# Nanobody changes at the interface with a bacterial DUF2132 domain-containing protein

Target, a DUF2132 domain-containing protein: MEQNSKDPLHGKRLDAILEELVDYYHGFEELGKQINIRCFNENPSINSSLKFLRKTDWARKKVESLYLYVLRQKKKKGLL

Starting nanobody, numbered sequentially along the chain: QVQLVESGGGLVQAGGSLRLSCAASESISSFYAMGWFRQAPGPEREFVATIRISRGSTYYRNSVKGRFTISRDNAKNTVYLQMNNMKPEDTAVYYCAASNSGKGIKVKYFDYWGQGTQVTVSS

The two are predicted to dock like this:
């Protein structure tokens, strides 16, 4: 599929981003150290975190920025 | 009630290989992750390897990376640990564990545990 968007996250679902981040950091504990928000530190789950991130623009932007960083790290290591 | 049963432990010479199995009493698809921990003489079980059941992504303790491989067979409700190029420092009781949550790889985040299987690596 061609990617012709100016937005590097065009078409990327928030739930997929979150799942990939949780995998990359091996759990919500390490992810919460990167982005210190309650949904990652207090009874975290994919579903509860998605609910919060969908309502909270500043937190969602932090998650998206971290994901872009992770993509760059994976590309640097040849994992993409 | 969830039960995990390890098998495949035993005595192996340094440089050798051993494969551990962990059979679950219910579908492993119900778990977030499964993993292996080990305990040498001392107070703590240490992390060895985990696998995210739905996604298949894996993570390893640095000292076993490249030598050990965790895998799953959902049809058999079983998780495996292939241990190659074994060293005396790998000697321990190995425990299978399963987690309902994605909090992390610490012992306290795993909800179900097997009885353990002894692995001894002779030099």
């Amino acid at each position: 599929m061609e990617q012709n968007s100016k937005d590097p996250l065009h078409g990327k679902r928030l739930d997929a981003i979150l799942e990939e981040l949780v995998d990359y950091y091996h759990g919500f504990e390490e992810l919460g150290k990167q982005i210190n928000i309650r949904c990652f530190n207090e009874n975290p789950s994919i579903n509860s975190s998605l609910k919060f991130l969908r309502k909270t623009d500043w937190a969602r932007k932090k998650v998206e920025s971290l994901y872009l960083y992770v993509l760059r790290q994976k590309k640097k290591k040849g994992l993409l | 009630q969830v039960q995990l049963v390890e098998s495949g432990g035993g005595l192996v010479q340094a440089g050798g290989s051993l494969r551990l199995s962990c059979a679950a009493s219910e579908s492993i698809s119900s778990f977030y992750a499964m993993g292996w921990f080990r305990q040498a003489p001392g107070p703590e079980r240490e992390f060895v390897a985990t696998i995210r059941i739905s996604r298949g992504s894996t993570y390893y303790r640095n000292s076993v990376k490249g030598r050990f491989t965790i895998s799953r067979d959902n049809a058999k409700n079983t998780v495996y640990l292939q241990m190659n190029n074994m060293k005396p420092e790998d000697t321990a009781v190995y425990y299978c564990a399963a987690s309902n949550s994605g909090k992390g790889i610490k012992v306290k985040y795993f909800d179900y545990w097997g009885q353990g299987t002894q692995v001894t690596v002779s030099s």

All structures and effects on binding described here are computed estimates, and none was measured.

## The CDR loops along target residues 19–46

Step 1 introduced Y32T+R52E+Y109S into the binder. Y32 had grazed target V22, R52 had formed salt bridges with target E19 and D23, and Y109 had rested against target E29. Together the changes greatly weakened predicted binding, and no reliable pose emerged. A glutamate facing two acidic residues would plausibly be repelled, although its effect was not separated from the other two changes.

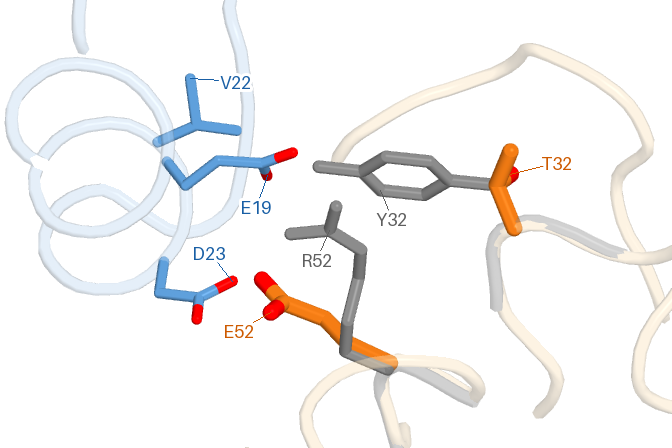
R52E and Y32T near target E19, V22 and D23, with old side chains gray, new ones orange and target residues blue. Dashes in these pictures mark polar contacts in a single prediction; only those that persist from model to model count as bonds in the text.

Step 2 tested I105N in CDR3, where the isoleucine had only brushed target H26. Incorporating it was predicted to reduce affinity sharply, leaving the placement of the binder uncertain. So light a contact did not explain the loss. The hydrophobic side chain may have helped to shape the loop.

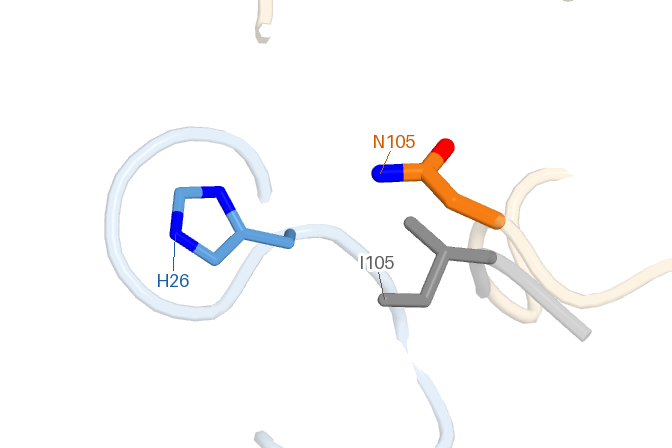
I105N beside target H26.

Step 3 combined Y32F+G102Q. Binder Y32 lay at the edge of target V22, and G102 shared a backbone hydrogen bond with target F28. With this pair, the modelled association improved, and the variant became the working design. F32 packed against V22, a nonpolar partner suited to a ring without a hydroxyl. Q102 kept the backbone bond, lay against target F28 and S45, and hydrogen-bonded to the backbone of target I46. Binder I105 also settled onto H26. The added contacts probably helped, but neither change could be credited alone.

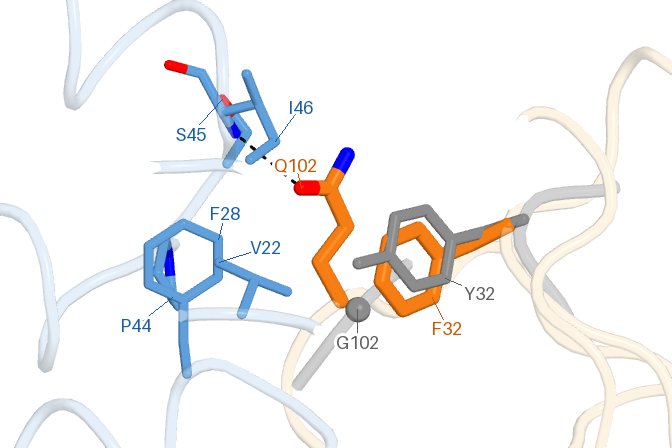
G102Q and Y32F with target V22, F28, P44, S45 and I46.

Step 4 made Y59K+K103L+Y109A. Binder Y59 had leaned on target H26, K103 had joined target F28 and E29 through backbone hydrogen bonds while touching P44, and Y109 had both packed against and hydrogen-bonded to E29. The variant was predicted to bind far less avidly than the working design and had no dependable pose. It lacked two aromatic rings and a positive charge near E29, any of which might have mattered.

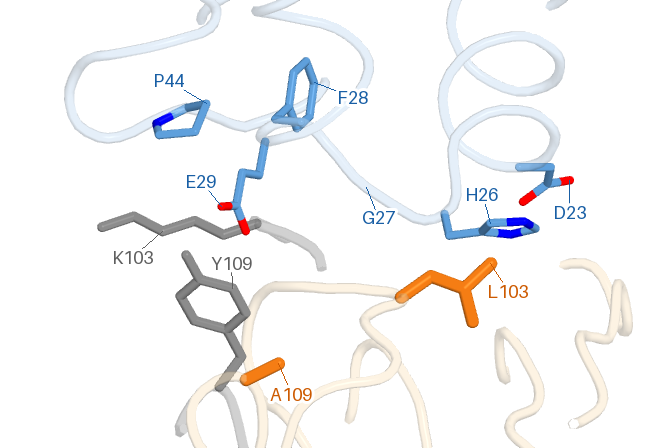
K103L and Y109A near target H26, F28, E29 and P44.

Step 5 applied R52G+K103I+G104Q. Binder R52 had paired with target E19 and D23, K103 had run along target F28 and E29, and G104 had skimmed target H26 and G27. Expected binding was much weaker than the working design's, with no settled arrangement of the chains. Glycine could not replace the salt bridges, and the two CDR3 changes may also have strained the loop.

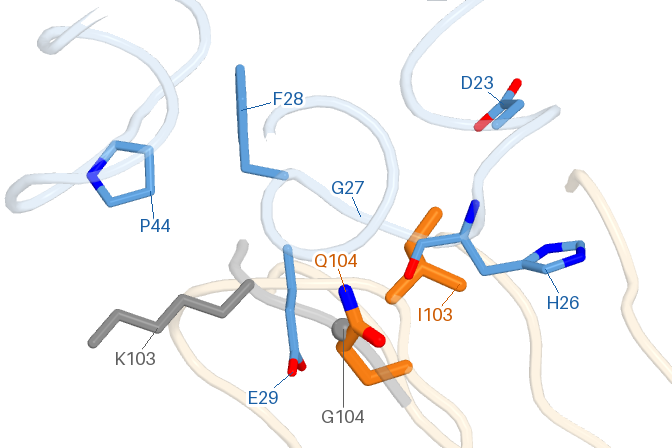
K103I and G104Q near target H26, G27, F28 and E29.

## The acidic patches at target D23 and E29

Step 6 brought in S57H+K108R+D111Q. Binder S57 had hydrogen-bonded to target D23, while K108 and D111 had no lasting target contact. The predicted effect was stronger binding, and all three changes were carried forward. H57 packed on D23 and bonded to its backbone, R108 formed a salt bridge with target E29, and binder R52 gained a bond to the backbone of target E19. Q111 made no steady contact, but removing a negative charge may have suited this acidic surface. The individual contributions were unresolved.

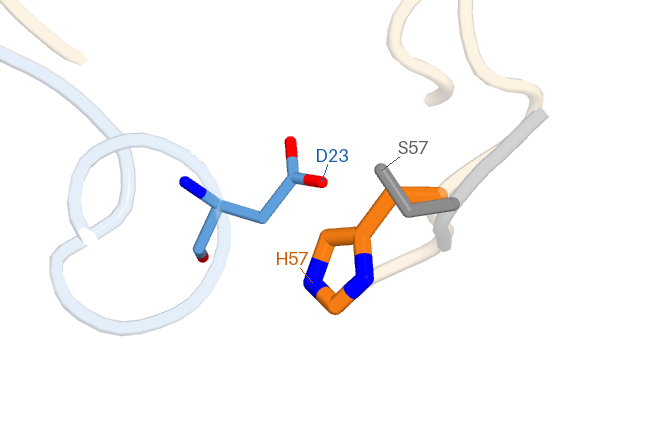
S57H beside target D23.

Step 7 paired K103W+I105V, replacing the lysine that lay along target F28, E29 and P44 and the isoleucine on target H26. These changes weakened predicted binding severely, and the binder shifted. W103 now lay against target D23, H26 and G27, and V105 had no stable contact. The backbone bonds from binder positions 102 and 103 to F28 and E29 were gone. New contacts, including binder F32 on target I46 and Q102 on P44, apparently could not make up for that pairing.

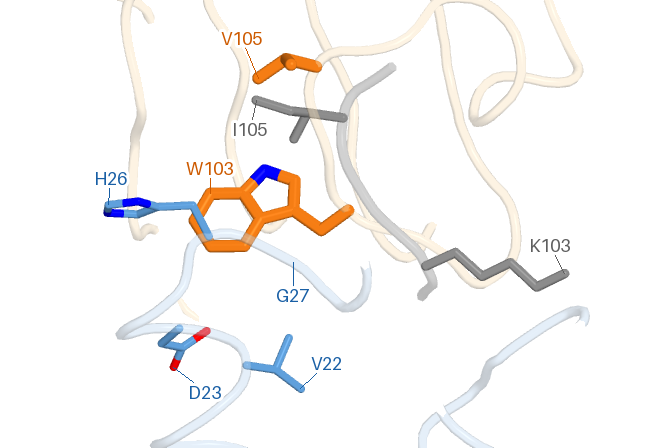
K103W and I105V with target V22, D23, H26 and G27.

Step 8 tested Y109V alone, removing the tyrosine that packed against and hydrogen-bonded to target E29. Incorporating it was expected to lower affinity greatly, and no credible pose remained. Valine is short and has no side-chain donor, so the result suggested a need for ring packing, the hydrogen bond or both.

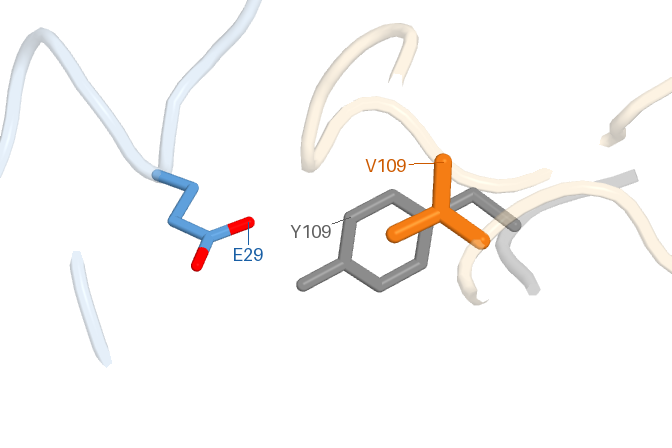
Y109V beside target E29.

Step 9 combined R52T+K103R+Y109L, at the binder residues that had engaged target E19 and D23, the F28–E29 backbone, and E29, respectively. With these changes, the modelled association deteriorated markedly, and the binder could not be placed reliably. Arginine preserved the charge at 103, but threonine could form no salt bridge and leucine had neither ring nor donor. The result therefore said little about K103R itself.

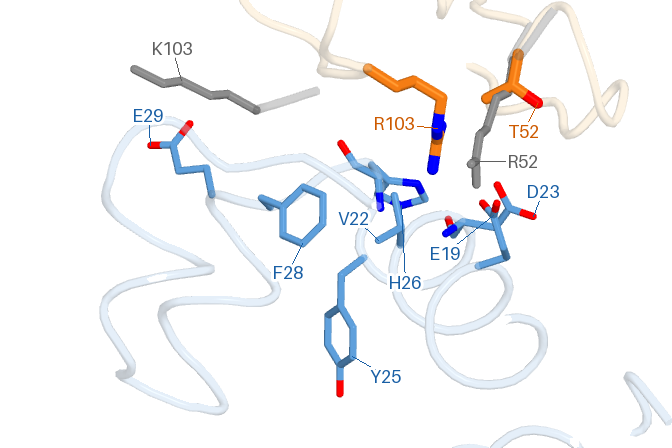
K103R and R52T near target E19, D23, F28 and E29.

Step 10 made R52K+Y59S+K103Y. Binder R52 had bridged target E19 and D23, Y59 had covered target H26, and K103 had contacted target F28, E29 and P44. The variant was predicted to bind far less avidly than the working design, and its pose was undefined. Lysine retained the charge at 52 but may have spanned two carboxylates less well than arginine. The other two changes were equally possible causes.

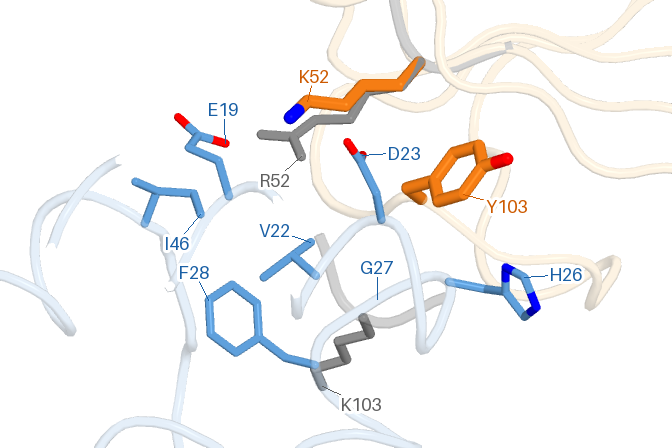
K103Y and R52K near target E19, D23, H26 and F28.

## The surface around target H26, F28 and E29

Step 11 introduced N100R+Q102P+Y109W. Binder N100 had no regular target partner, Q102 had touched target F28, S45 and I46, and Y109 had engaged target E29. Expected binding was on par with the working design's, and the changes were not kept. R100 found no partner either. P102 retained the backbone bond and packing with F28 but lost S45 and I46. W109 reproduced both contacts with E29, consistent with a preference for an aromatic ring bearing a hydrogen-bond donor. Gains and losses might also have cancelled.

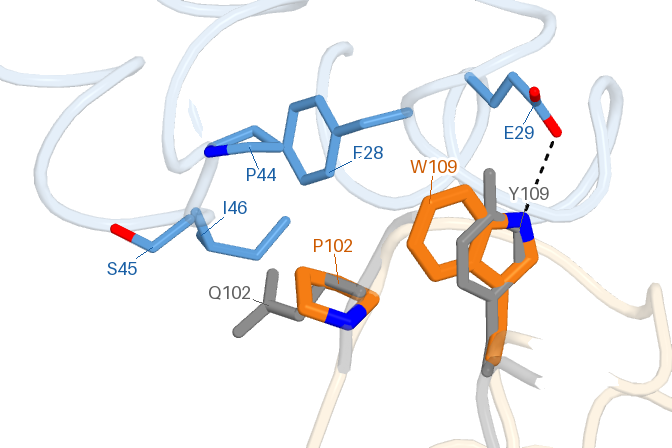
Q102P and Y109W with target F28, E29, P44, S45 and I46.

Step 12 tested A33R in CDR1, where the alanine had made no sustained contact with the target. Its effect was to make predicted binding stronger, and this variant became the working design. R33 hydrogen-bonded to the backbone of target H26, while binder R52 and H57 lost their bonds to the backbones of target E19 and D23. The long, positive side chain probably helped by reaching a backbone acceptor beyond the range of alanine, on a generally acidic surface.

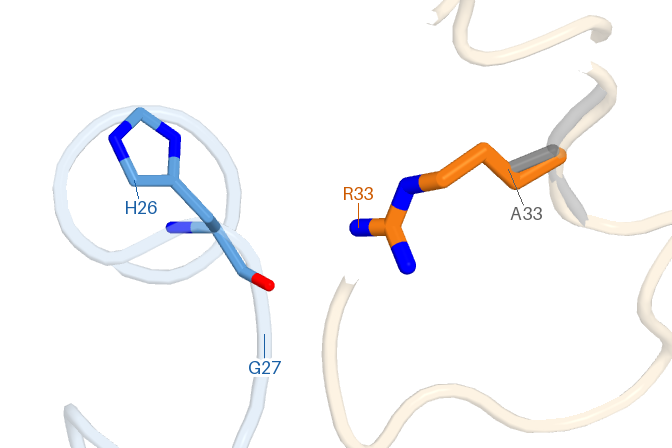
A33R with target H26 and G27.

Step 13 paired Y59N+Y109M, replacing the binder tyrosines on target H26 and E29. The pair greatly weakened predicted binding and yielded no trustworthy pose. Methionine, like valine in step 8, offered neither a ring nor a donor to E29. That might have been sufficient, leaving the cost of Y59N unknown.

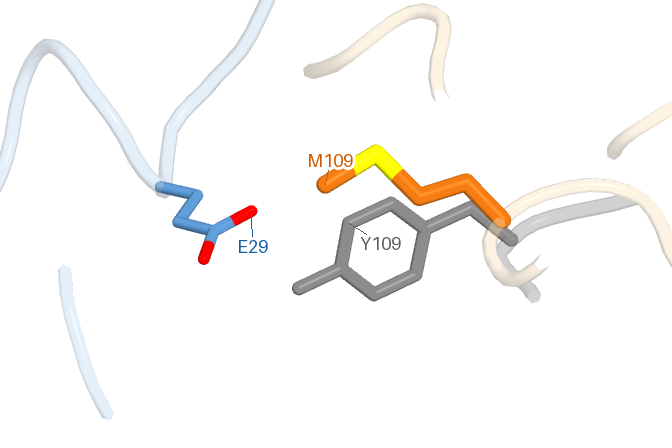
Y109M beside target E29.

Step 14 applied R33F+I105N. Both binder residues had met target H26, R33 through a hydrogen bond to its backbone and I105 through packing. Incorporating the pair was predicted to reduce affinity steeply, and the binder had no clear placement. Phenylalanine could not donate the arginine's bond, but I105N alone had caused a similar predicted loss in step 2, so the effect of R33F remained open.

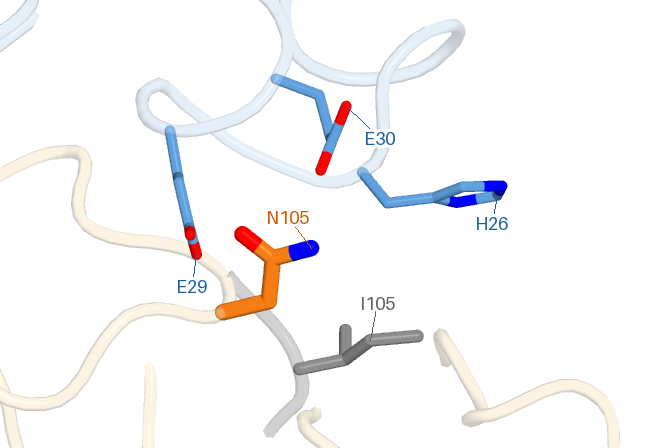
I105N near target H26, E29 and E30.

## Charged side chains facing target E19, D23 and E29

Step 15 tested R108Y, at the binder arginine that formed a salt bridge with target E29. The modelled association seemed to hold, and the working design was unchanged. Y108 made only glancing contact with E29. The salt bridge thus appeared dispensable, perhaps because binder K106 and Y109 already engaged that glutamate.

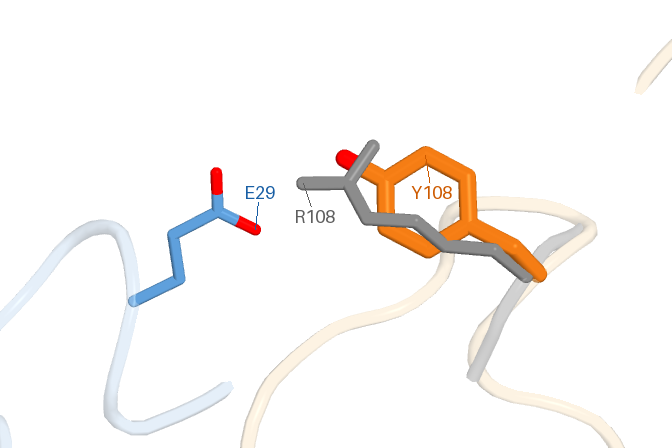
R108Y beside target E29.

Step 16 combined R52K+G104S. Binder R52 had paired with target E19 and D23, and G104 had lain just within reach of target H26 and G27. The variant was predicted to bind much less avidly than the working design, without a well-defined pose. Lysine lacks arginine's broad, multi-donor tip, and serine may have restricted a loop conformation available to glycine. Either could have accounted for the loss.

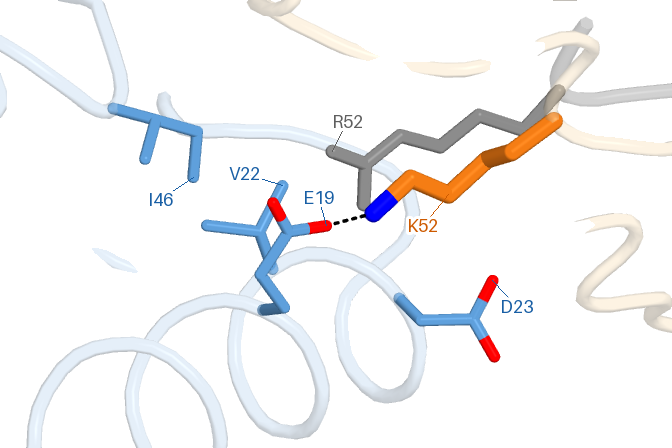
R52K near target E19, V22, D23 and I46.

Step 17 made R108D, reversing the charge of the binder residue paired with target E29. Expected binding was comparable to the working design's, and the change was not adopted. D108 had no persistent target contact and presumably stayed clear of the glutamate. Together with R108Y, this suggested that the gain in step 6 owed little to the salt bridge at 108.

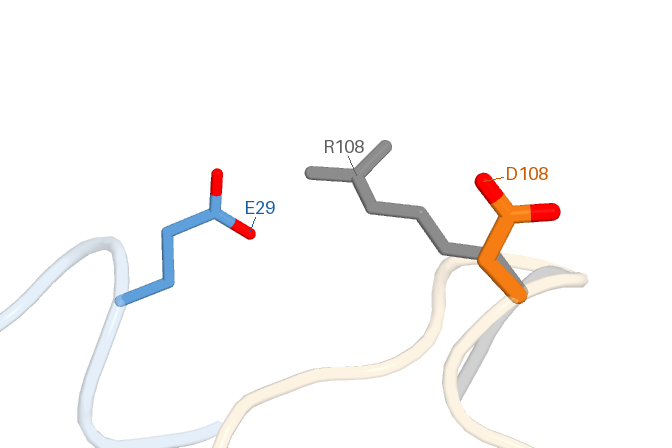
R108D near target E29.

## The interface as a whole

The best design came from step 12 and carried Y32F+A33R+S57H+G102Q+K108R+D111Q. It was predicted to bind far more strongly than the starting nanobody, with a confidently modelled interface.

Final sequence: QVQLVESGGGLVQAGGSLRLSCAASESISSFFRMGWFRQAPGPEREFVATIRISRGHTYYRNSVKGRFTISRDNAKNTVYLQMNNMKPEDTAVYYCAASNSQKGIKVRYFQYWGQGTQVTVSS

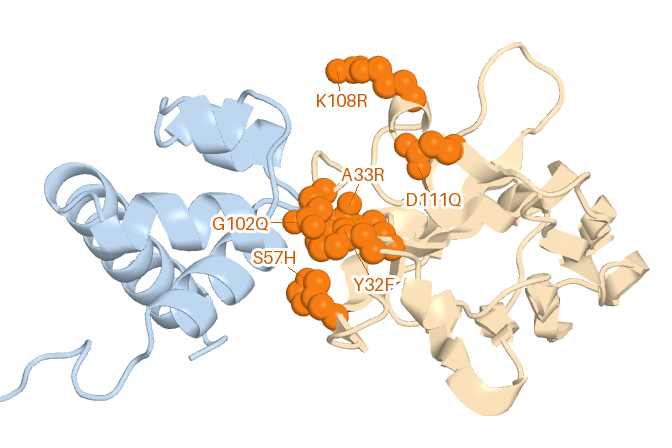
The whole final complex, with the target pale blue, the binder pale orange and side chains that differ from the start as orange spheres.

The predictions favored positive side chains facing the target's acidic helix, with binder R52 bridging E19 and D23, and R55 and H57 also meeting D23. Around target H26, they favored arginine at binder position 33 as a donor to the backbone, isoleucine at 105 for packing, and retention of Y59. Phenylalanine at 32, near target V22, belonged to a favorable pair of changes.

In CDR3, the favored arrangement paired the backbones of binder residues 102 and 103 with target F28 and E29. Glutamine at 102 extended the contact to target S45 and I46, although proline was tolerated in one combination. Target E29 was best served by an aromatic donor at binder position 109, tyrosine or possibly tryptophan, alongside the salt bridge from K106. Position 108 accepted basic, aromatic and acidic side chains with little predicted difference.

The clearest changes to avoid were I105N and Y109V, each of which caused a large predicted loss alone. Every variant that replaced binder R52, Y59, K103 or G104 also fared much worse, even when the charge at 52 or 103 was preserved. Those replacements always came with other changes, so the predictions favored keeping these residues without establishing that each was essential.